The target was a bacterial CRM domain-containing protein.

Target sequence: MKQLKGSERTYLRGLAHHLKPVVIVGEQGITDKLIQATNEALDLHELIKVKFNSFKEQKKALAQEIEERTQSEMVGMIGHIAMFYRQQPDPKKRSIQLPKRSQEEAA

Starting minibinder sequence: SYADKAEALARFYVRGMRAARQGNIRGLQRQMRKMRRMMRRNPDLSRKTRREARALYRQLQQLLRELQQ

Modelled complex:
Amino acid sequence: MKQLKGSERTYLRGLAHHLKPVVIVGEQGITDKLIQATNEALDLHELIKVKFNSFKEQKKALAQEIEERTQSEMVGMIGHIAMFYRQQPDPKKRSIQLPKRSQEEAA
Amino acid sequence: SYADKAEALARFYVRGMRAARQGNIRGLQRQMRKMRRMMRRNPDLSRKTRREARALYRQLQQLLRELQQ
Repeated sequence: MKQLKGSERTYLRGLAHHLKPVVIVGEQGITDKLIQATNEALDLHELIKVKFNSFKEQKKALAQEIEERTQSEMVGMIGHIAMFYRQQPDPKKRSIQLPKRSQEEAA
Repeated sequence: SYADKAEALARFYVRGMRAARQGNIRGLQRQMRKMRRMMRRNPDLSRKTRREARALYRQLQQLLRELQQ
């Protein structure tokens, strides 16, 4: 499994600039319902924002939990909003194409 | 500081969640004990921090109950 490169993270952060948060972390924390909503959003959009309305001082550790439980990758955090990416495994359903990477660089 | 202690409580929670996913009951209980001790030893934590830590702790309690069924 390849991790995202720095250039890819920068690209995804740029795409995420105009997005609105679609998942809110409230006072109940990282619940099964939150994880399910996050998985559904990732399946639809591949790149999403999650806003921390609660746990603002714990957001780093909790973002790692979301990353682990959704098998996604956090590409950035601005203020209390974390950005997560998970590529749709079905190429026909993908909405985001990463910039071409090591294959072109090797050429 | 409060930020350091709040982050530590969240790390104990994350380790507890990981232990629960692995079926590691003793590991889960160990992290739960660390959370309780941190809160007991730091009575000056804010009400908000305590409420948030207890919400995370309740999730670990639920997982422990499920693992022990």

The structures and binding effects described here may be plausible, but all were computed and none was measured.

## Mutant 1: R21M

R21M replaced an arginine in the binder's first helix with methionine. The starting design had no reliable placement on the target, so R21 had no assignable partners. The modelled interaction got weaker, and the start remained the working design. The mutant's placement was also uncertain, leaving no contacts to explain the result.

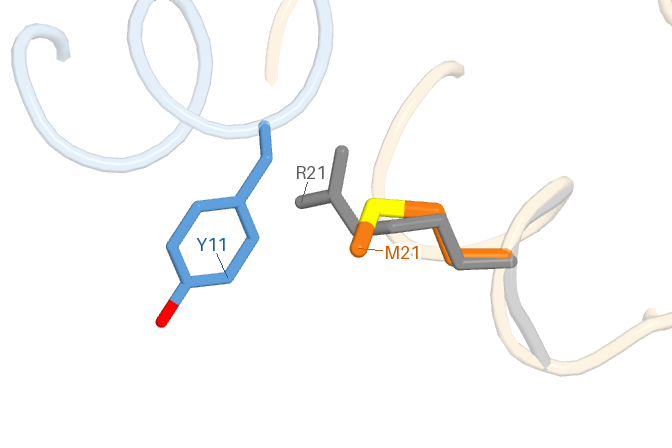
R21M near target Y11, with the old binder laid onto the new pose, the old side chain in gray, the new one in orange and the target in blue. These views use one predicted model apiece and draw its polar contacts as dashes; the text follows the consensus of the predictions, so the two can differ.

## Mutant 2: Y13L

Y13L exchanged a helix 1 tyrosine, whose partners were likewise unknown, for leucine. This was a predicted loss, and the swap was dropped. Leucine is smaller and has no aromatic ring, but without a trustworthy pose the loss could not be traced to a contact.

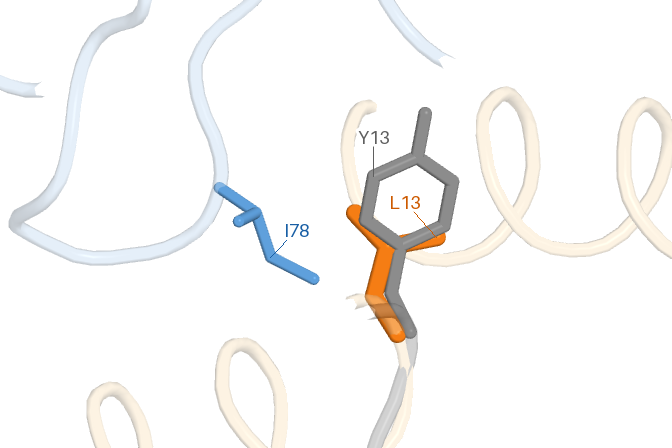
Y13L near target I78, with the old binder laid onto the new pose.

## Mutant 3: E7F

E7F put phenylalanine in place of a helix 1 glutamate whose contacts were undefined. The swap was expected to hurt, so E7 stayed. The binder still had no dependable placement, and the cause remained open.

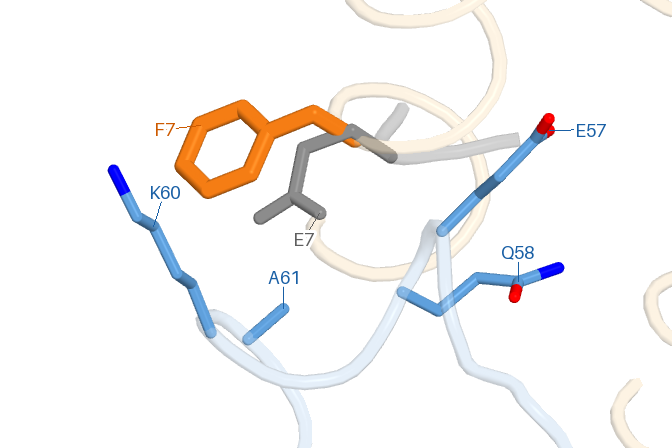
E7F with target E57, Q58, K60 and A61.

## Mutant 4: M17G

M17G removed the side chain of a helix 1 methionine, again with no known partners. The modelled interface improved, and this mutant became the working design. The binder could now be placed, although G17 itself made no consistent contact with the target. Glycine usually destabilizes a helix, so any benefit may have come from clearing bulk that hindered the helix's approach.

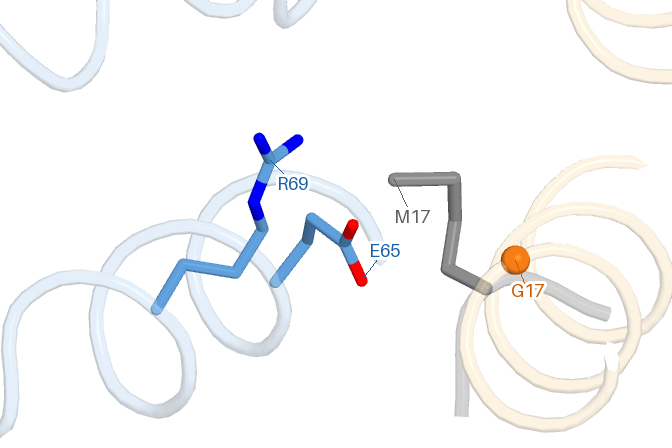
M17G with target E65 and R69.

## Mutant 5: A55V

In helix 3, A55V enlarged an alanine that only grazed target E27 and F55. The result was a large predicted gain, and the swap joined M17G in the working design. V55 packed against target Q28 and F55. Its branched, nonpolar side chain probably filled space beside these loop residues that alanine could not reach.

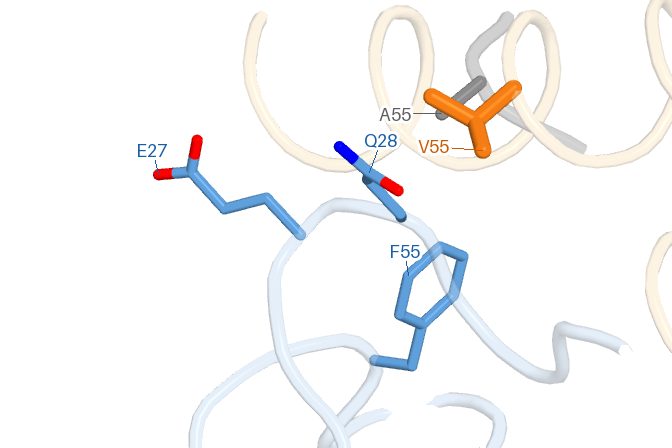
A55V with target E27, Q28 and F55.

## Mutant 6: A10L

In helix 1, A10L enlarged an alanine that rested against target Q58. The modelled interface deteriorated sharply, and A10 was retained. The mutant could no longer be placed reliably. Alanine likely fitted snugly already, leaving no room for leucine. Extra hydrophobic bulk generally pays only where there is a gap to fill.

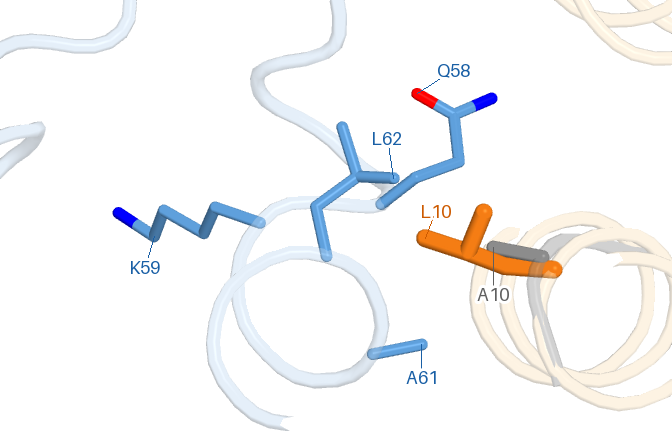
A10L with target Q58, K59, A61 and L62.

## Mutant 7: R18S

R18S put serine in place of a helix 1 arginine that formed a salt bridge with target E68. This was expected to reduce affinity greatly and was not kept. S18 still made a hydrogen bond to E68, but a short, neutral side chain was apparently a poor substitute for a long, positive one.

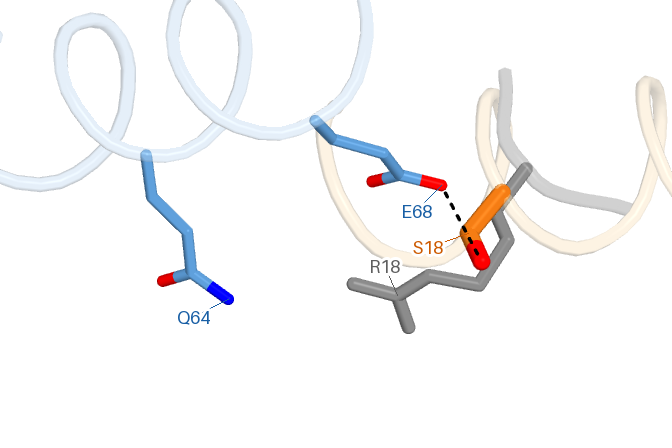
R18S with target Q64 and E68.

## Mutant 8: E52Q

E52Q neutralized a helix 3 glutamate that lay against target F55 and hydrogen-bonded to its backbone and to target Q58. The modelled interaction got stronger, and the working design now carried M17G+E52Q+A55V. Q52 kept the packing with F55 and a bond to Q58, while bonding to target S54 instead of the F55 backbone. Elsewhere, binder T49 lost its hydrogen bond to target E57. An amide can both donate and accept hydrogen bonds, which may suit this loop better than a negative charge near E57.

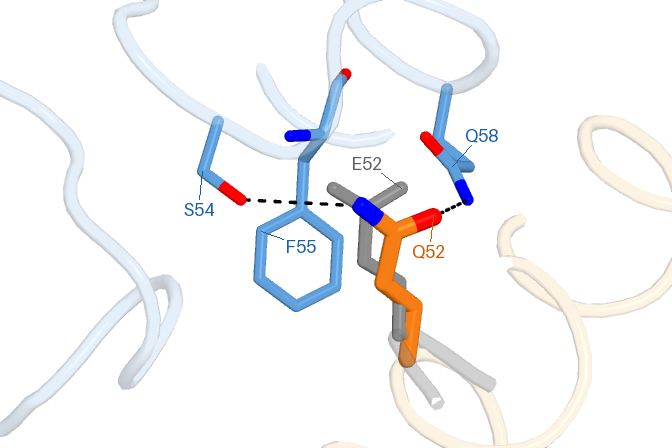
E52Q with target S54, F55 and Q58.

## Mutant 9: Y13W

Y13W enlarged the ring of a tyrosine that, in the working design, lay against target L62 and E65. Predicted binding was essentially unchanged, so Y13 stayed. W13 kept those partners and also reached target I30, while binder E7 lost its packing against target A61. These changes may have offset each other, and the site appeared to accept either aromatic residue.

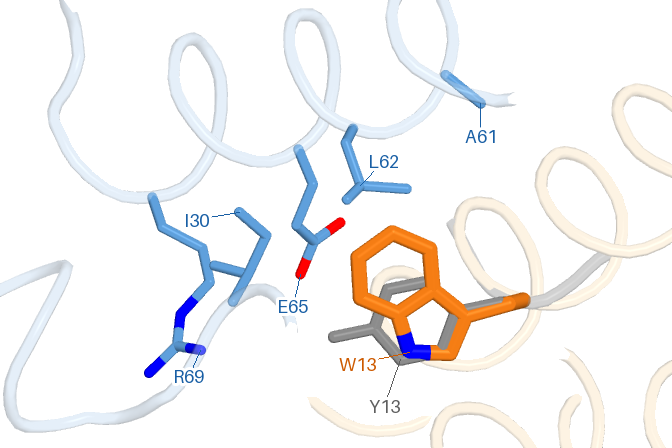
Y13W with target I30, A61, L62, E65 and R69.

## Mutant 10: R18E

R18E reversed the charge of the arginine paired with target E68. A large predicted loss followed, and the swap was discarded. E18 placed a negative charge close to E68, presumably turning attraction into repulsion. Since neutral serine had also fared badly, losing the salt bridge was the likely common cause.

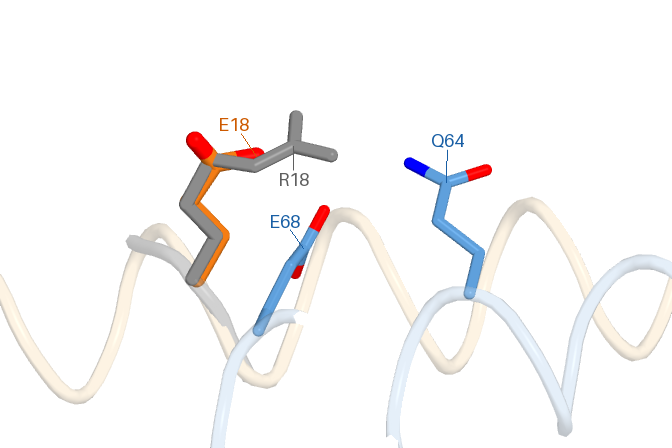
R18E with target Q64 and E68.

## Mutant 11: A3H

Near the start of helix 1, A3H replaced an alanine that just brushed target E57. The modelled interaction held about level, and the working design kept A3. H3 packed against E57, and binder T49 regained its hydrogen bond to that residue. These added contacts seemed to be worth little, perhaps because water competes for them at the rim of the interface.

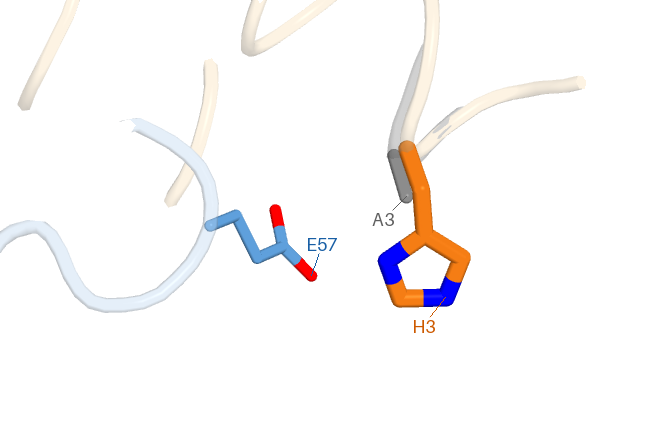
A3H with target E57.

## Mutant 12: R21N

R21N substituted asparagine for an arginine that now formed salt bridges with target E65 and E68. The arginine also leaned against target R69, despite their shared positive charge. The modelled interaction got much weaker, and R21 stayed. N21 had no persistent contact with the target, probably because it lacked both the reach and the charge to engage the glutamates.

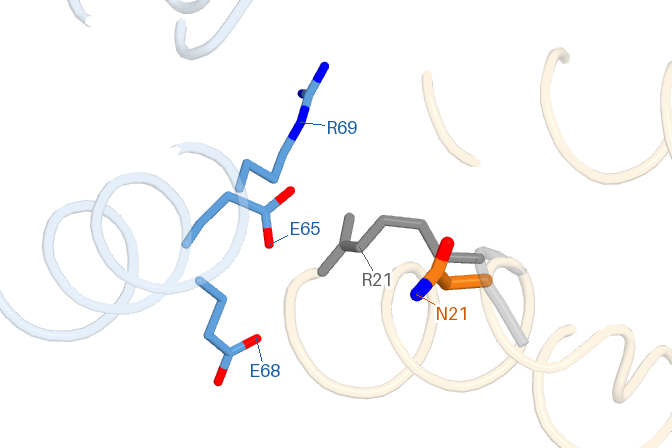
R21N with target E65, E68 and R69.

## Mutant 13: Y13R

Y13R put arginine where tyrosine had rested on target L62 and E65. The swap was expected to hurt badly and was set aside. No reliable pose emerged, even though E65 offered an opposite charge. With leucine also unfavorable and tryptophan tolerated, the position seemed to call for a broad aromatic surface.

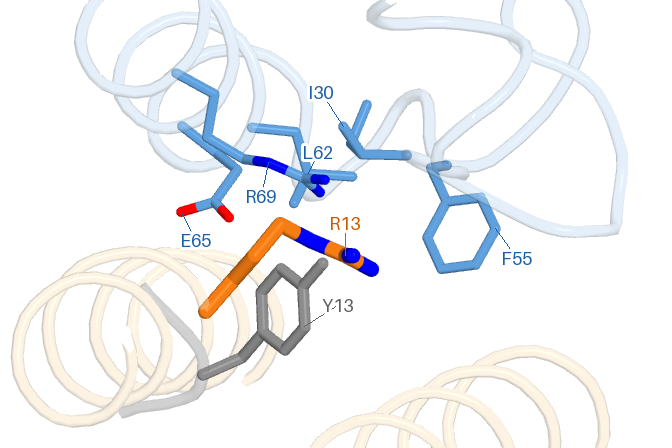
Y13R laid onto the earlier design's pose, with target I30, F55, L62, E65 and R69.

## Mutant 14: R51G

R51G removed a helix 3 side chain that made only glancing contact with target E27. There was no clear predicted gain or loss, and the working design retained R51. G51 made no lasting contact with the target. The arginine apparently contributed little, a reminder that nearby opposite charges need not form a useful salt bridge.

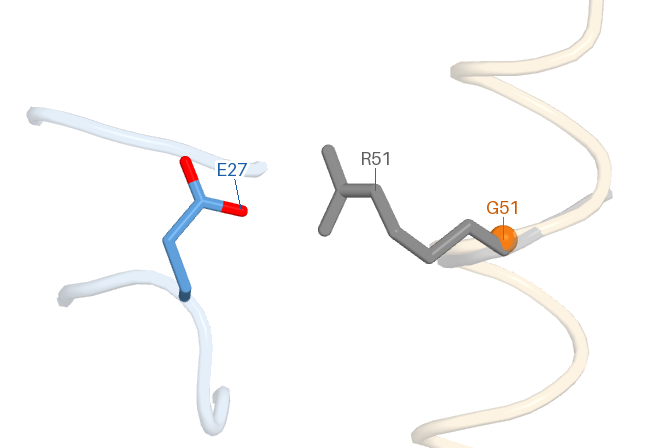
R51G with target E27.

## Mutant 15: V14K

V14K introduced lysine at a helix 1 valine nestled against target A61, Q64 and E65. The modelled interface deteriorated severely, so V14 was kept. The binder's placement became uncertain. A long, charged side chain probably could not fit where compact valine sat between the helices, and partly burying its charge would have been costly.

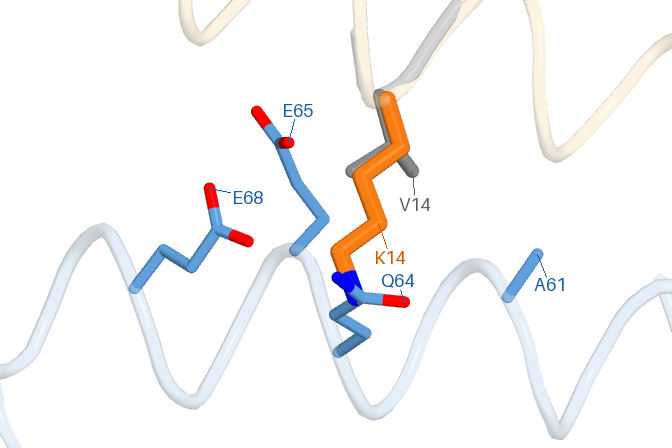
V14K laid onto the earlier design's pose, with target A61, Q64, E65 and E68.

## Mutant 16: R21Y

R21Y placed tyrosine at the arginine that bridged target E65 and E68 and lay against target R69. Affinity was expected to fall steeply, and the swap was rejected. The mutant had no dependable pose. Methionine, asparagine and tyrosine differ widely in shape but are all neutral, which suggested that positive charge mattered here.

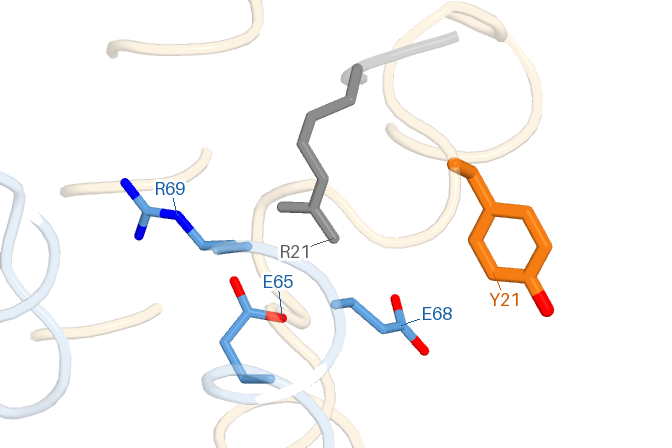
R21Y laid onto the earlier design's pose, with target E65, E68 and R69.

## Mutant 17: M38K

In helix 2, M38K replaced a methionine that had no regular contact with the target. The swap was expected neither to help nor to hurt appreciably, and it was not carried forward. K38 did not engage the target either. Elsewhere, binder E7 gained packing against target K60 and binder T49 bonded to target E57, without evident benefit.

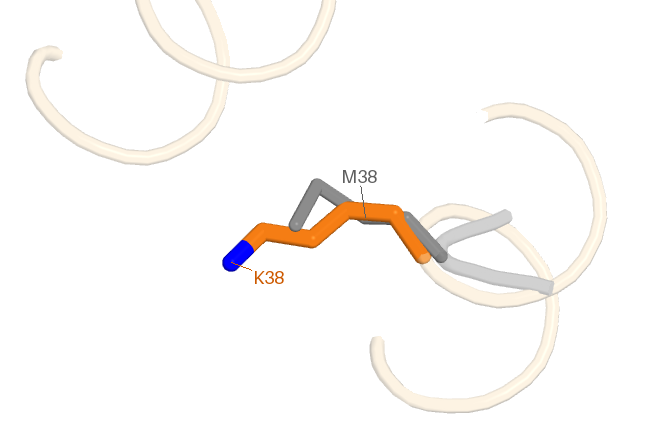
M38K, with no target residue close enough to be drawn.

## What the predictions favored

The best design overall was M17G+E52Q+A55V. Its modelled interaction was far stronger than that of the start, and its interface was predicted with confidence.

Final sequence: SYADKAEALARFYVRGGRAARQGNIRGLQRQMRKMRRMMRRNPDLSRKTRRQARVLYRQLQQLLRELQQ

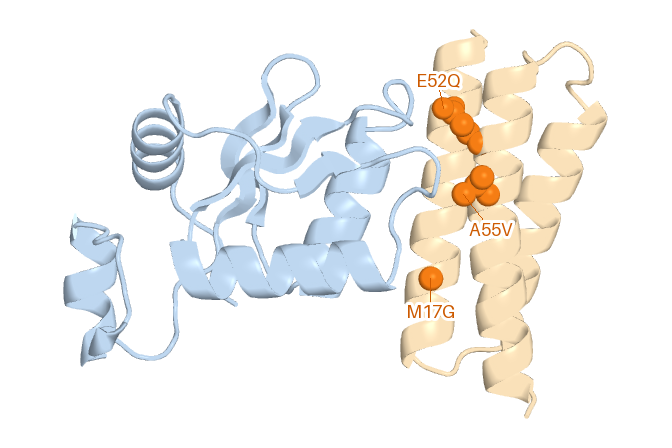
The whole final complex, with the target in pale blue, the binder in pale orange and the side chains that differ from the start as orange spheres.

Binder helix 1 ran along the target from Q58 to R69. Here the predictions favored a small residue at position 10, an aromatic ring at 13 against target L62 and E65, and a compact nonpolar side chain at 14. They preferred glycine to methionine at 17, and arginines at 18 and 21 facing the acidic patch of target E65 and E68. Binder A6 added packing against target Q58, and binder E7 touched target A61 and bonded to its backbone.

Binder helix 3 met the target's loops. The predictions favored a neutral amide at position 52, bonding to target S54 and Q58, and valine at 55, packing against target Q28 and F55. Binder L56 also rested on F55, and binder Q59 bonded to the backbone of target Q28 and I30, though neither binder position was varied.

The swaps tried at binder positions 3, 38 and 51 made little predicted difference. The changes to avoid, by these predictions, were phenylalanine at 7, added bulk at 10, loss of the ring at 13, lysine at 14, and loss of the positive charge at 18 or 21.